Client: The target is a DNA-directed DNA polymerase from Candidatus Nanohaloarchaea, possibly a single domain: MGKVLQDRIDEAAEEVKTTIEALNSGNVDVEDLKIYTTLTKPPEEYGSTAPHVEAVKKAEKRGDSIEAETTVDYVITRGGKSISDKAELTKYAENYDAEYYIENQVIPVALRVLKVFGYTKDELKGKGRQSGLGQF

The starting nanobody is: EVQLAESGGGLVEPGGSLRLSCAASGRFLILLLVGWGRQAPGKQRELVATIFLGFAKKYVDSVKGRFTISRDNAKNTVYLQMNSLKPEDTAVYYCNALLLGPGGRVVDSWGQGTQVTVSS

How does it sit?

Consultant: Structures and outcomes alike are computed, not measured, with each effect reflecting how a predicted interface is rated. Numbering is sequential along each chain.

The nanobody covers a mostly helical, largely hydrophobic surface. In CDR1, Ile30 and Leu32 lie along the target's Val109 to Val113. In CDR2, Phe52 meets target Ala12, Glu15 and Val16, while Leu53 and Phe55 flank target Val106. CDR3 reaches target Ile9 and Phe117. Binder Lys58 and Asp108 form salt bridges with target Glu15 and Arg8, respectively.

Client: Binder Asp108 both rests against and pairs with that arginine. What does D108E do?

Consultant: It ranks about the same, so the starting design stays. Glu108 keeps both interactions with target Arg8, suggesting that either length of acid fits.

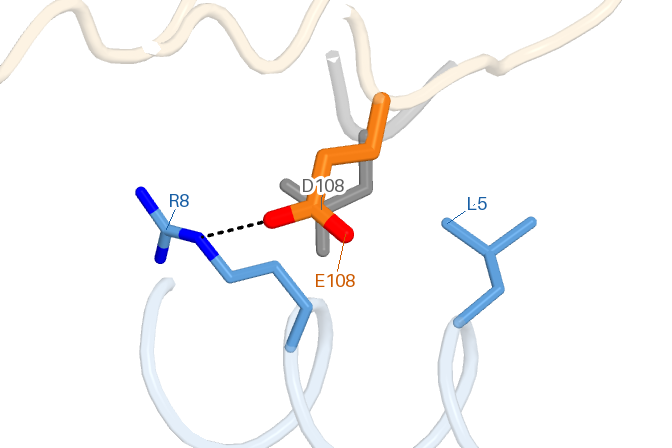
D108E beside target Leu5 and Arg8, with the old side chain gray, the new one orange and target residues blue. These views use one predicted model apiece and draw its polar contacts as dashes; the text counts only contacts that most of the models share.

Client: What about L29S/L100M/D108W? Besides losing that acid, it replaces Leu29, which grazes target Arg112, and Leu100, which grazes target Arg112 and Val113.

Consultant: The ranking hardly moves, and nothing is kept. Ser29 stays peripheral, Met100 settles on target Val113, and Trp108 lies against target Val4 and Arg8. Added packing may offset the lost salt bridge.

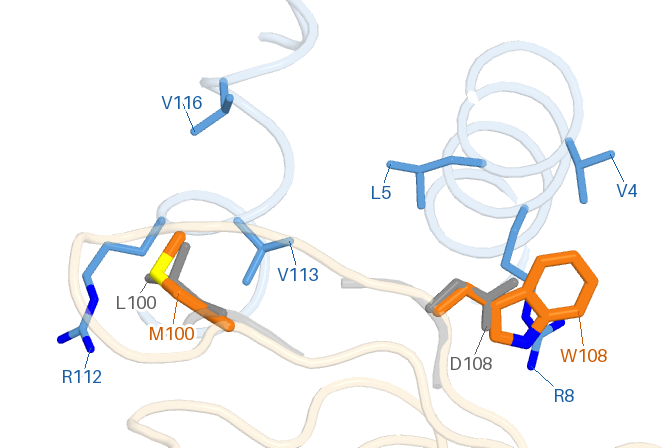
D108W and L100M with target Val4, Arg8, Arg112 and Val113.

Client: And F52Y/L53H/N96G? Phe52 touches target Ala12, Glu15 and Val16, Leu53 touches target Val106, Val109 and Ala110, and Asn96 hydrogen-bonds to target Arg8.

Consultant: This mutant ranks far worse. It cannot be placed reliably, so its contacts are unknown. Polar groups may suit that hydrophobic surface poorly, but no single mutation can be blamed.

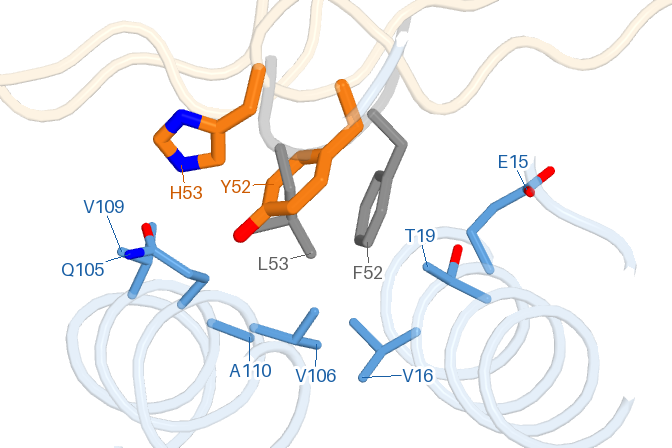
F52Y and L53H laid onto the earlier design's pose, near target Val16, Val106 and Val109.

Client: Binder Phe55 nestles among target Thr19, Leu23, Asp32, Leu33 and Val106. What happens with F55S?

Consultant: It is expected to hurt badly. Ser55 reaches only target Asp32, and binder Ala56 loses target Thr19. Serine is probably too small and polar to fill the space the ring occupies.

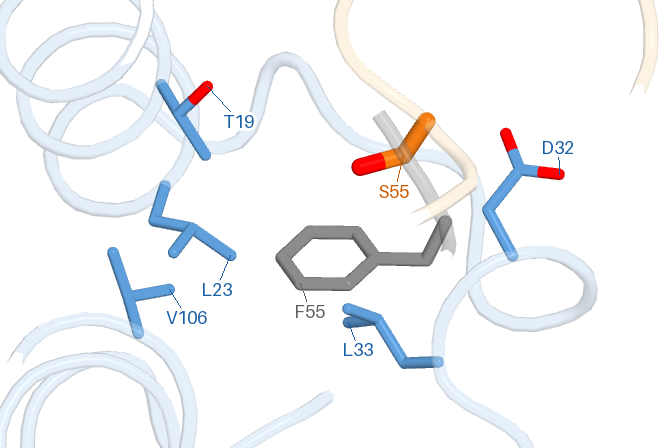
F55S among target Thr19, Leu23, Asp32, Leu33 and Val106.

Client: How about F55H, replacing the same phenylalanine among those residues?

Consultant: It ranks worse than the start, so Phe55 stays. His55 touches only target Thr19, which binder Ala56 again loses. A ring alone seems insufficient where the surroundings favor a larger, nonpolar one.

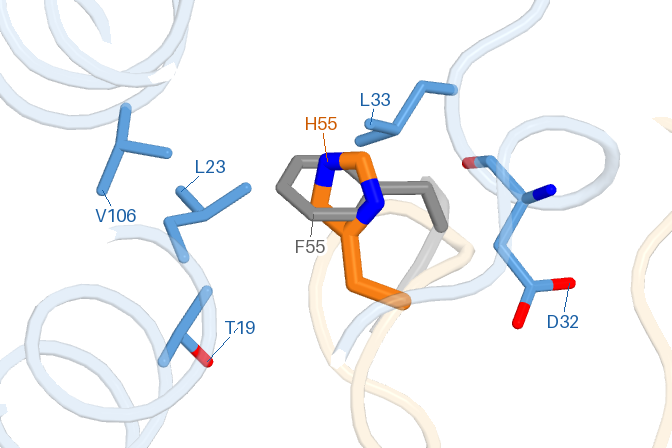
F55H among target Thr19, Leu23, Asp32, Leu33 and Val106.

Client: F52L/L100M/D108W replaces the ring on target Ala12, Glu15 and Val16, the leucine near target Val113, and the acid paired with target Arg8. How does it fare?

Consultant: It ranks better and becomes the best design so far. Leu52 meets target Glu15, Val16 and Thr19, Met100 meets target Val113, and Trp108 meets target Val4 and Arg8. Target Glu15 trades its salt bridge with binder Lys58 for a hydrogen bond with binder Thr50. F52L may contribute, but the earlier mutant with the other two also carries L29S, which blurs the comparison.

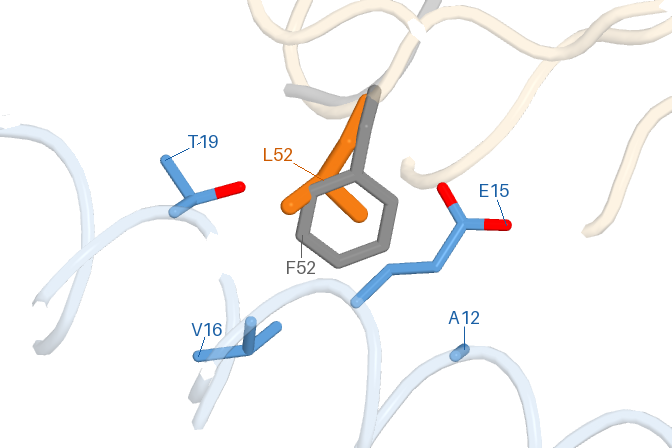
F52L beside target Ala12, Glu15, Val16 and Thr19.

Client: Binder Leu33 now touches target Arg8, Ala12 and Glu15. What does L33K do?

Consultant: It is expected to help, and it is carried forward. Lys33 lies along target Glu15 and forms a salt bridge with it, while binder Thr50 loses its hydrogen bond. Lysine offers a hydrocarbon stem for packing and a positive tip for the acid, which likely explains the gain.

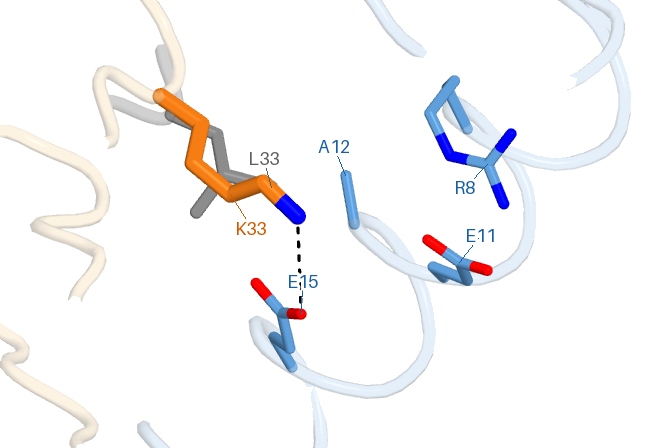
L33K with target Arg8, Glu11, Ala12 and Glu15.

Client: And W108Y, where the tryptophan leans on target Arg8?

Consultant: There is little to choose between them, so Trp108 stays. Tyr108 also leans on target Arg8, and either flat ring can plausibly lie against an arginine.

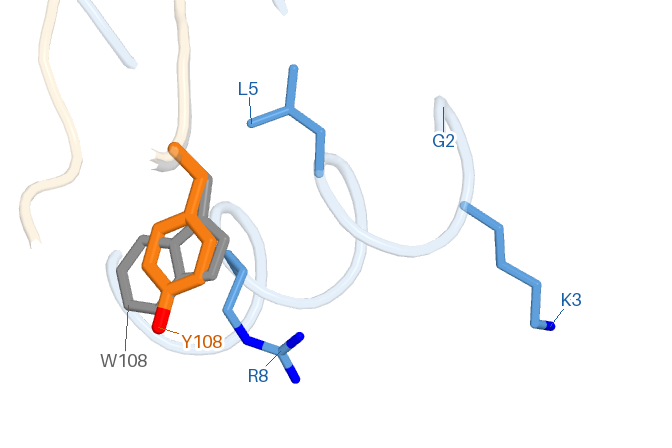
W108Y near target Leu5 and Arg8.

Client: Binder Leu53 sits on target Val106, Val109 and Ala110. What about L53V?

Consultant: The mutant ranks far worse, with no dependable placement on the target. Valine is still hydrophobic, but it is shorter and branches next to the backbone, so leucine's reach or shape probably matters.

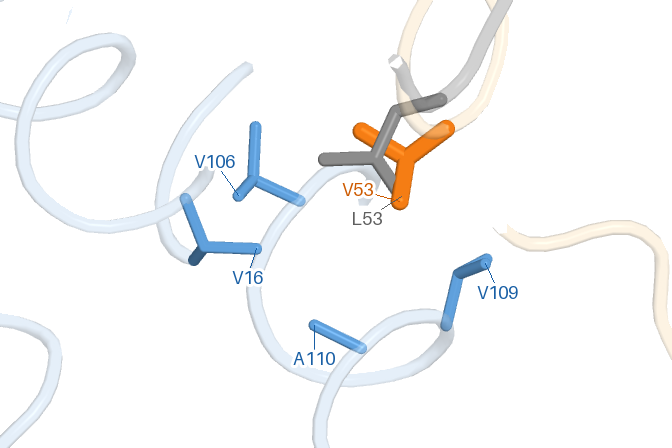
L53V with target Val16, Val106, Val109 and Ala110.

Client: How does K33L/F55Y/K57R compare? Lys33 pairs with target Glu15, Lys57 pairs with target Asp32, and Phe55 touches target Thr19, Asp32, Leu33 and Val106.

Consultant: Together they are expected to hurt a great deal. Arg57 keeps its salt bridge, but binder Leu33 can only lie against target Ala12 and Glu15, and Tyr55 loses target Asp32. The missing charge and an awkwardly placed hydroxyl could both contribute.

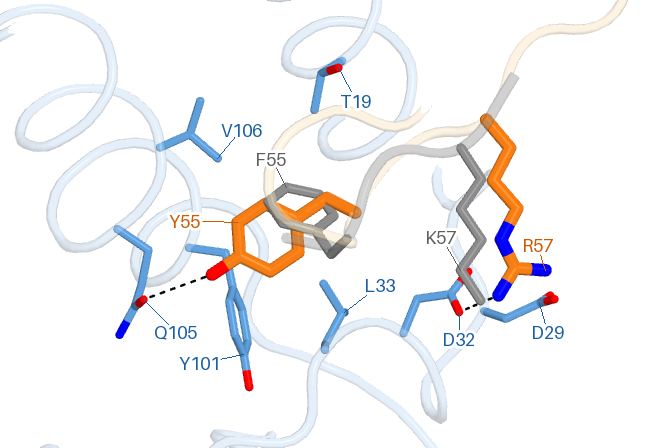
F55Y and K57R near target Thr19, Asp32, Leu33 and Val106.

Client: What of L53I/L98G/G104S? Leu53 covers target Val106, Val109 and Ala110, Leu98 covers target Ile9, and Gly104 has no lasting contact.

Consultant: It ranks far worse, and no trustworthy arrangement emerges. Isoleucine branches early, as valine does, and Gly98 has no side chain to offer target Ile9. Either could be costly, though the effects cannot be separated.

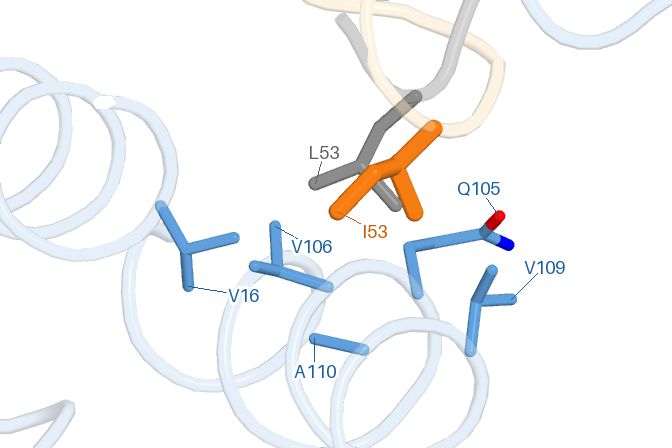
L53I with target Val16, Val106, Val109 and Ala110.

Client: And L52W/A56Y/K58M? Leu52 touches target Glu15 and Val16, Ala56 touches target Thr19, and Lys58 only brushes target Glu15.

Consultant: This ranks far below the best design so far. Its position is too uncertain for contacts to explain why, although two bulky new rings might crowd CDR2 against the helix.

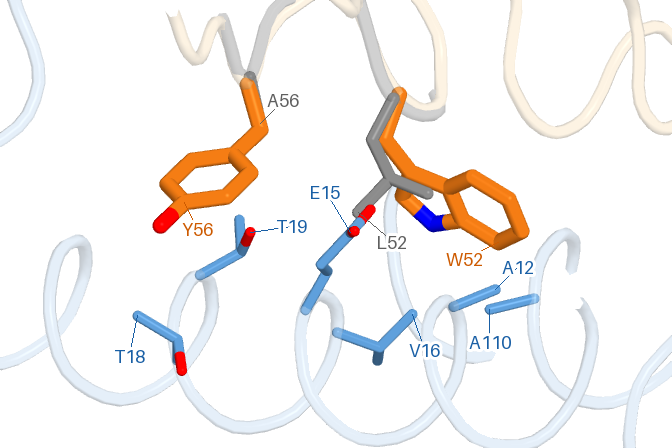
L52W and A56Y laid onto the earlier design's pose, near target Glu15, Val16 and Thr19.

Client: K33L/L52F/W108N changes the lysine paired with target Glu15, the leucine on target Glu15 and Val16, and the tryptophan on target Arg8. What follows?

Consultant: It ranks worse and is dropped. Binder Leu33 touches target Ala12, Phe52 touches target Val16, Thr19 and Val106, and Asn108 stays against target Arg8. Losing the Lys33 salt bridge is a plausible cost, even though binder Lys58 takes up target Glu15.

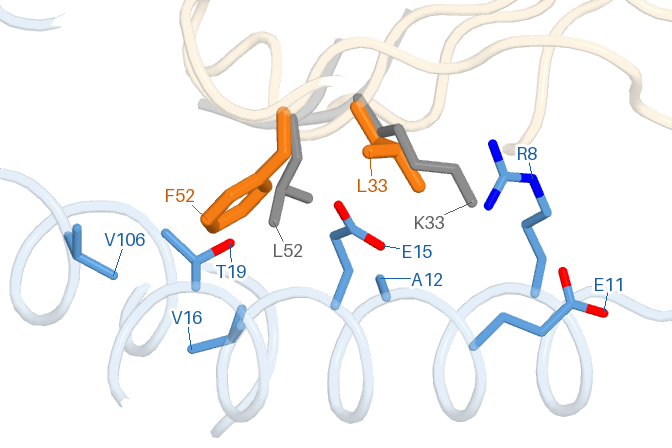
L52F and K33L with target Ala12, Glu15, Val16 and Thr19.

Client: What about F28I/I30D/K33L? Phe28 makes no consistent contact, Ile30 rests on target Arg112 and Val113, and Lys33 pairs with target Glu15.

Consultant: The combination is expected to hurt severely. Ile28 stays clear of the target. Asp30 touches target Val109 and forms a salt bridge with target Arg112 but leaves target Val113, and binder position 33 loses its own bridge. The new charge pair apparently cannot repay those losses.

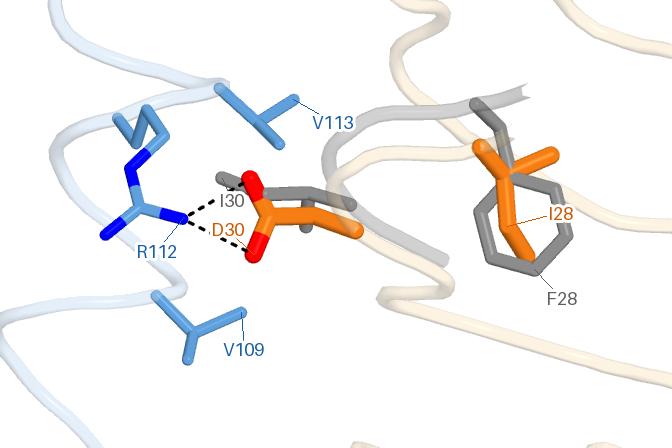
I30D and F28I with target Val109, Arg112 and Val113.

Client: Binder Val107 just skims target Leu5. Does V107L change anything?

Consultant: The ranking is essentially level, so Val107 stays. Leu107 also only skims target Leu5, suggesting a peripheral position. Binder Lys58 pairs with target Glu15 without evident benefit.

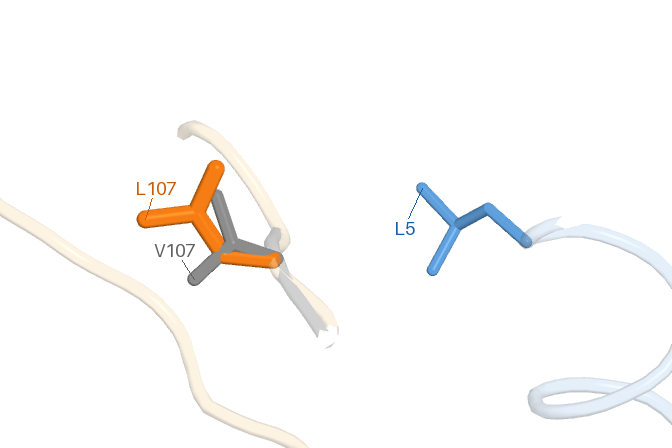
V107L beside target Leu5.

Client: How about F28I/L52F/A56R? Phe28 has no regular partner, Leu52 touches target Glu15 and Val16, and Ala56 touches target Thr19.

Consultant: This mutant ranks better, and all three mutations are kept. Ile28 remains unengaged, Phe52 adds target Ala12, and Arg56 lightly brushes target Thr18, Thr19, Ala22, Asn27 and Val28. Binder Lys58 also pairs with target Glu15. Fuller packing may help, but the contacts single out no one mutation.

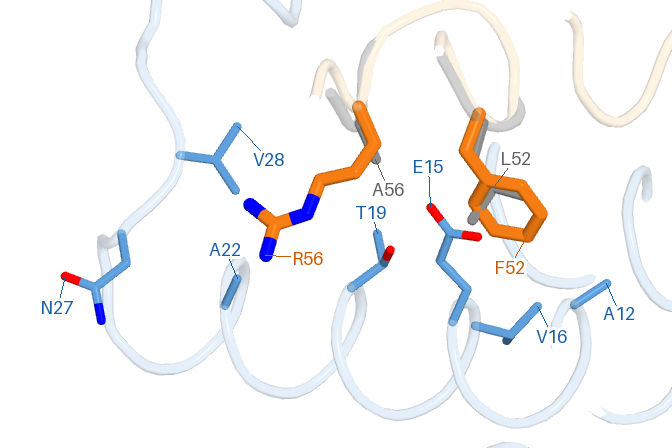
L52F and A56R near target Ala12, Glu15, Val16, Thr19 and Ala22.

Client: And K33H/F52Y/W108E? Lys33 pairs with target Glu15, Phe52 covers target Ala12, Glu15 and Val16, and Trp108 lies on target Arg8.

Consultant: It is expected to hurt and is not kept. Glu108 forms a salt bridge with target Arg8, but His33 holds no stable contact and Tyr52 keeps only target Glu15. Binder Leu53 shifts from target Val106 and Val109 toward target Val16 and Thr19. Mostly uncharged histidine probably replaces lysine poorly, and the tyrosine hydroxyl may disturb the packing.

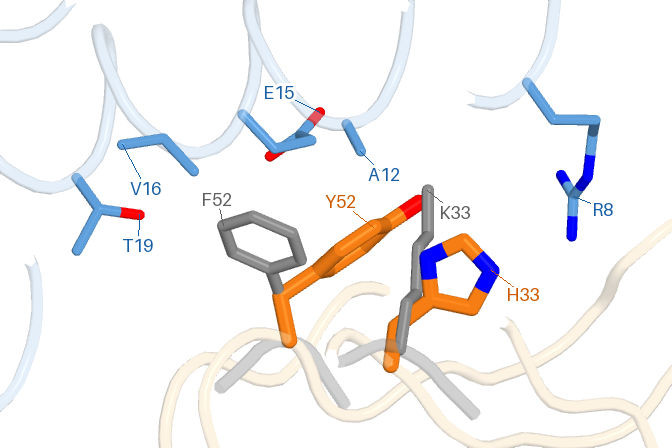
F52Y and K33H with target Ala12, Glu15, Val16 and Thr19.

Client: Which design is best overall?

Consultant: The one carrying F28I/L33K/A56R/L100M/D108W, with position 52 back to phenylalanine. It ranks far better than the start, and its interface is predicted with confidence.

Its sequence is: EVQLAESGGGLVEPGGSLRLSCAASGRILILLKVGWGRQAPGKQRELVATIFLGFRKKYVDSVKGRFTISRDNAKNTVYLQMNSLKPEDTAVYYCNALLMGPGGRVVWSWGQGTQVTVSS

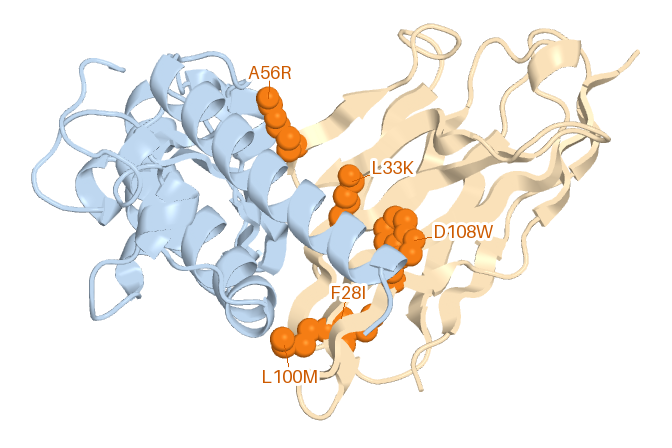
The whole final complex, with the target pale blue, the binder pale orange and side chains that differ from the start as orange spheres.

Client: What does this target want from a binder?

Consultant: The predictions favor a closely fitted hydrophobic center. That means Leu53 on target Val106, Val109 and Ala110, and Phe55 among target Thr19, Val28, Leu33 and Val106. Binder position 52 accepts phenylalanine or leucine. The binder's Ile30, Leu32, Met100 and Val106 surround target Val113, while its Leu98 covers target Ile9.

Beside that center, they favor lysine at binder position 33 to pair with target Glu15, the one gain traced to a single mutation. Binder position 108 is more tolerant, meeting target Arg8 with either an acid or an aromatic ring.

The clearest things to avoid are valine at binder position 53 and serine or histidine at 55. Tyrosine or tryptophan at 52, tyrosine at 55, aspartate at 30 and glycine at 98 also look unfavorable, though that evidence comes only from combined mutations.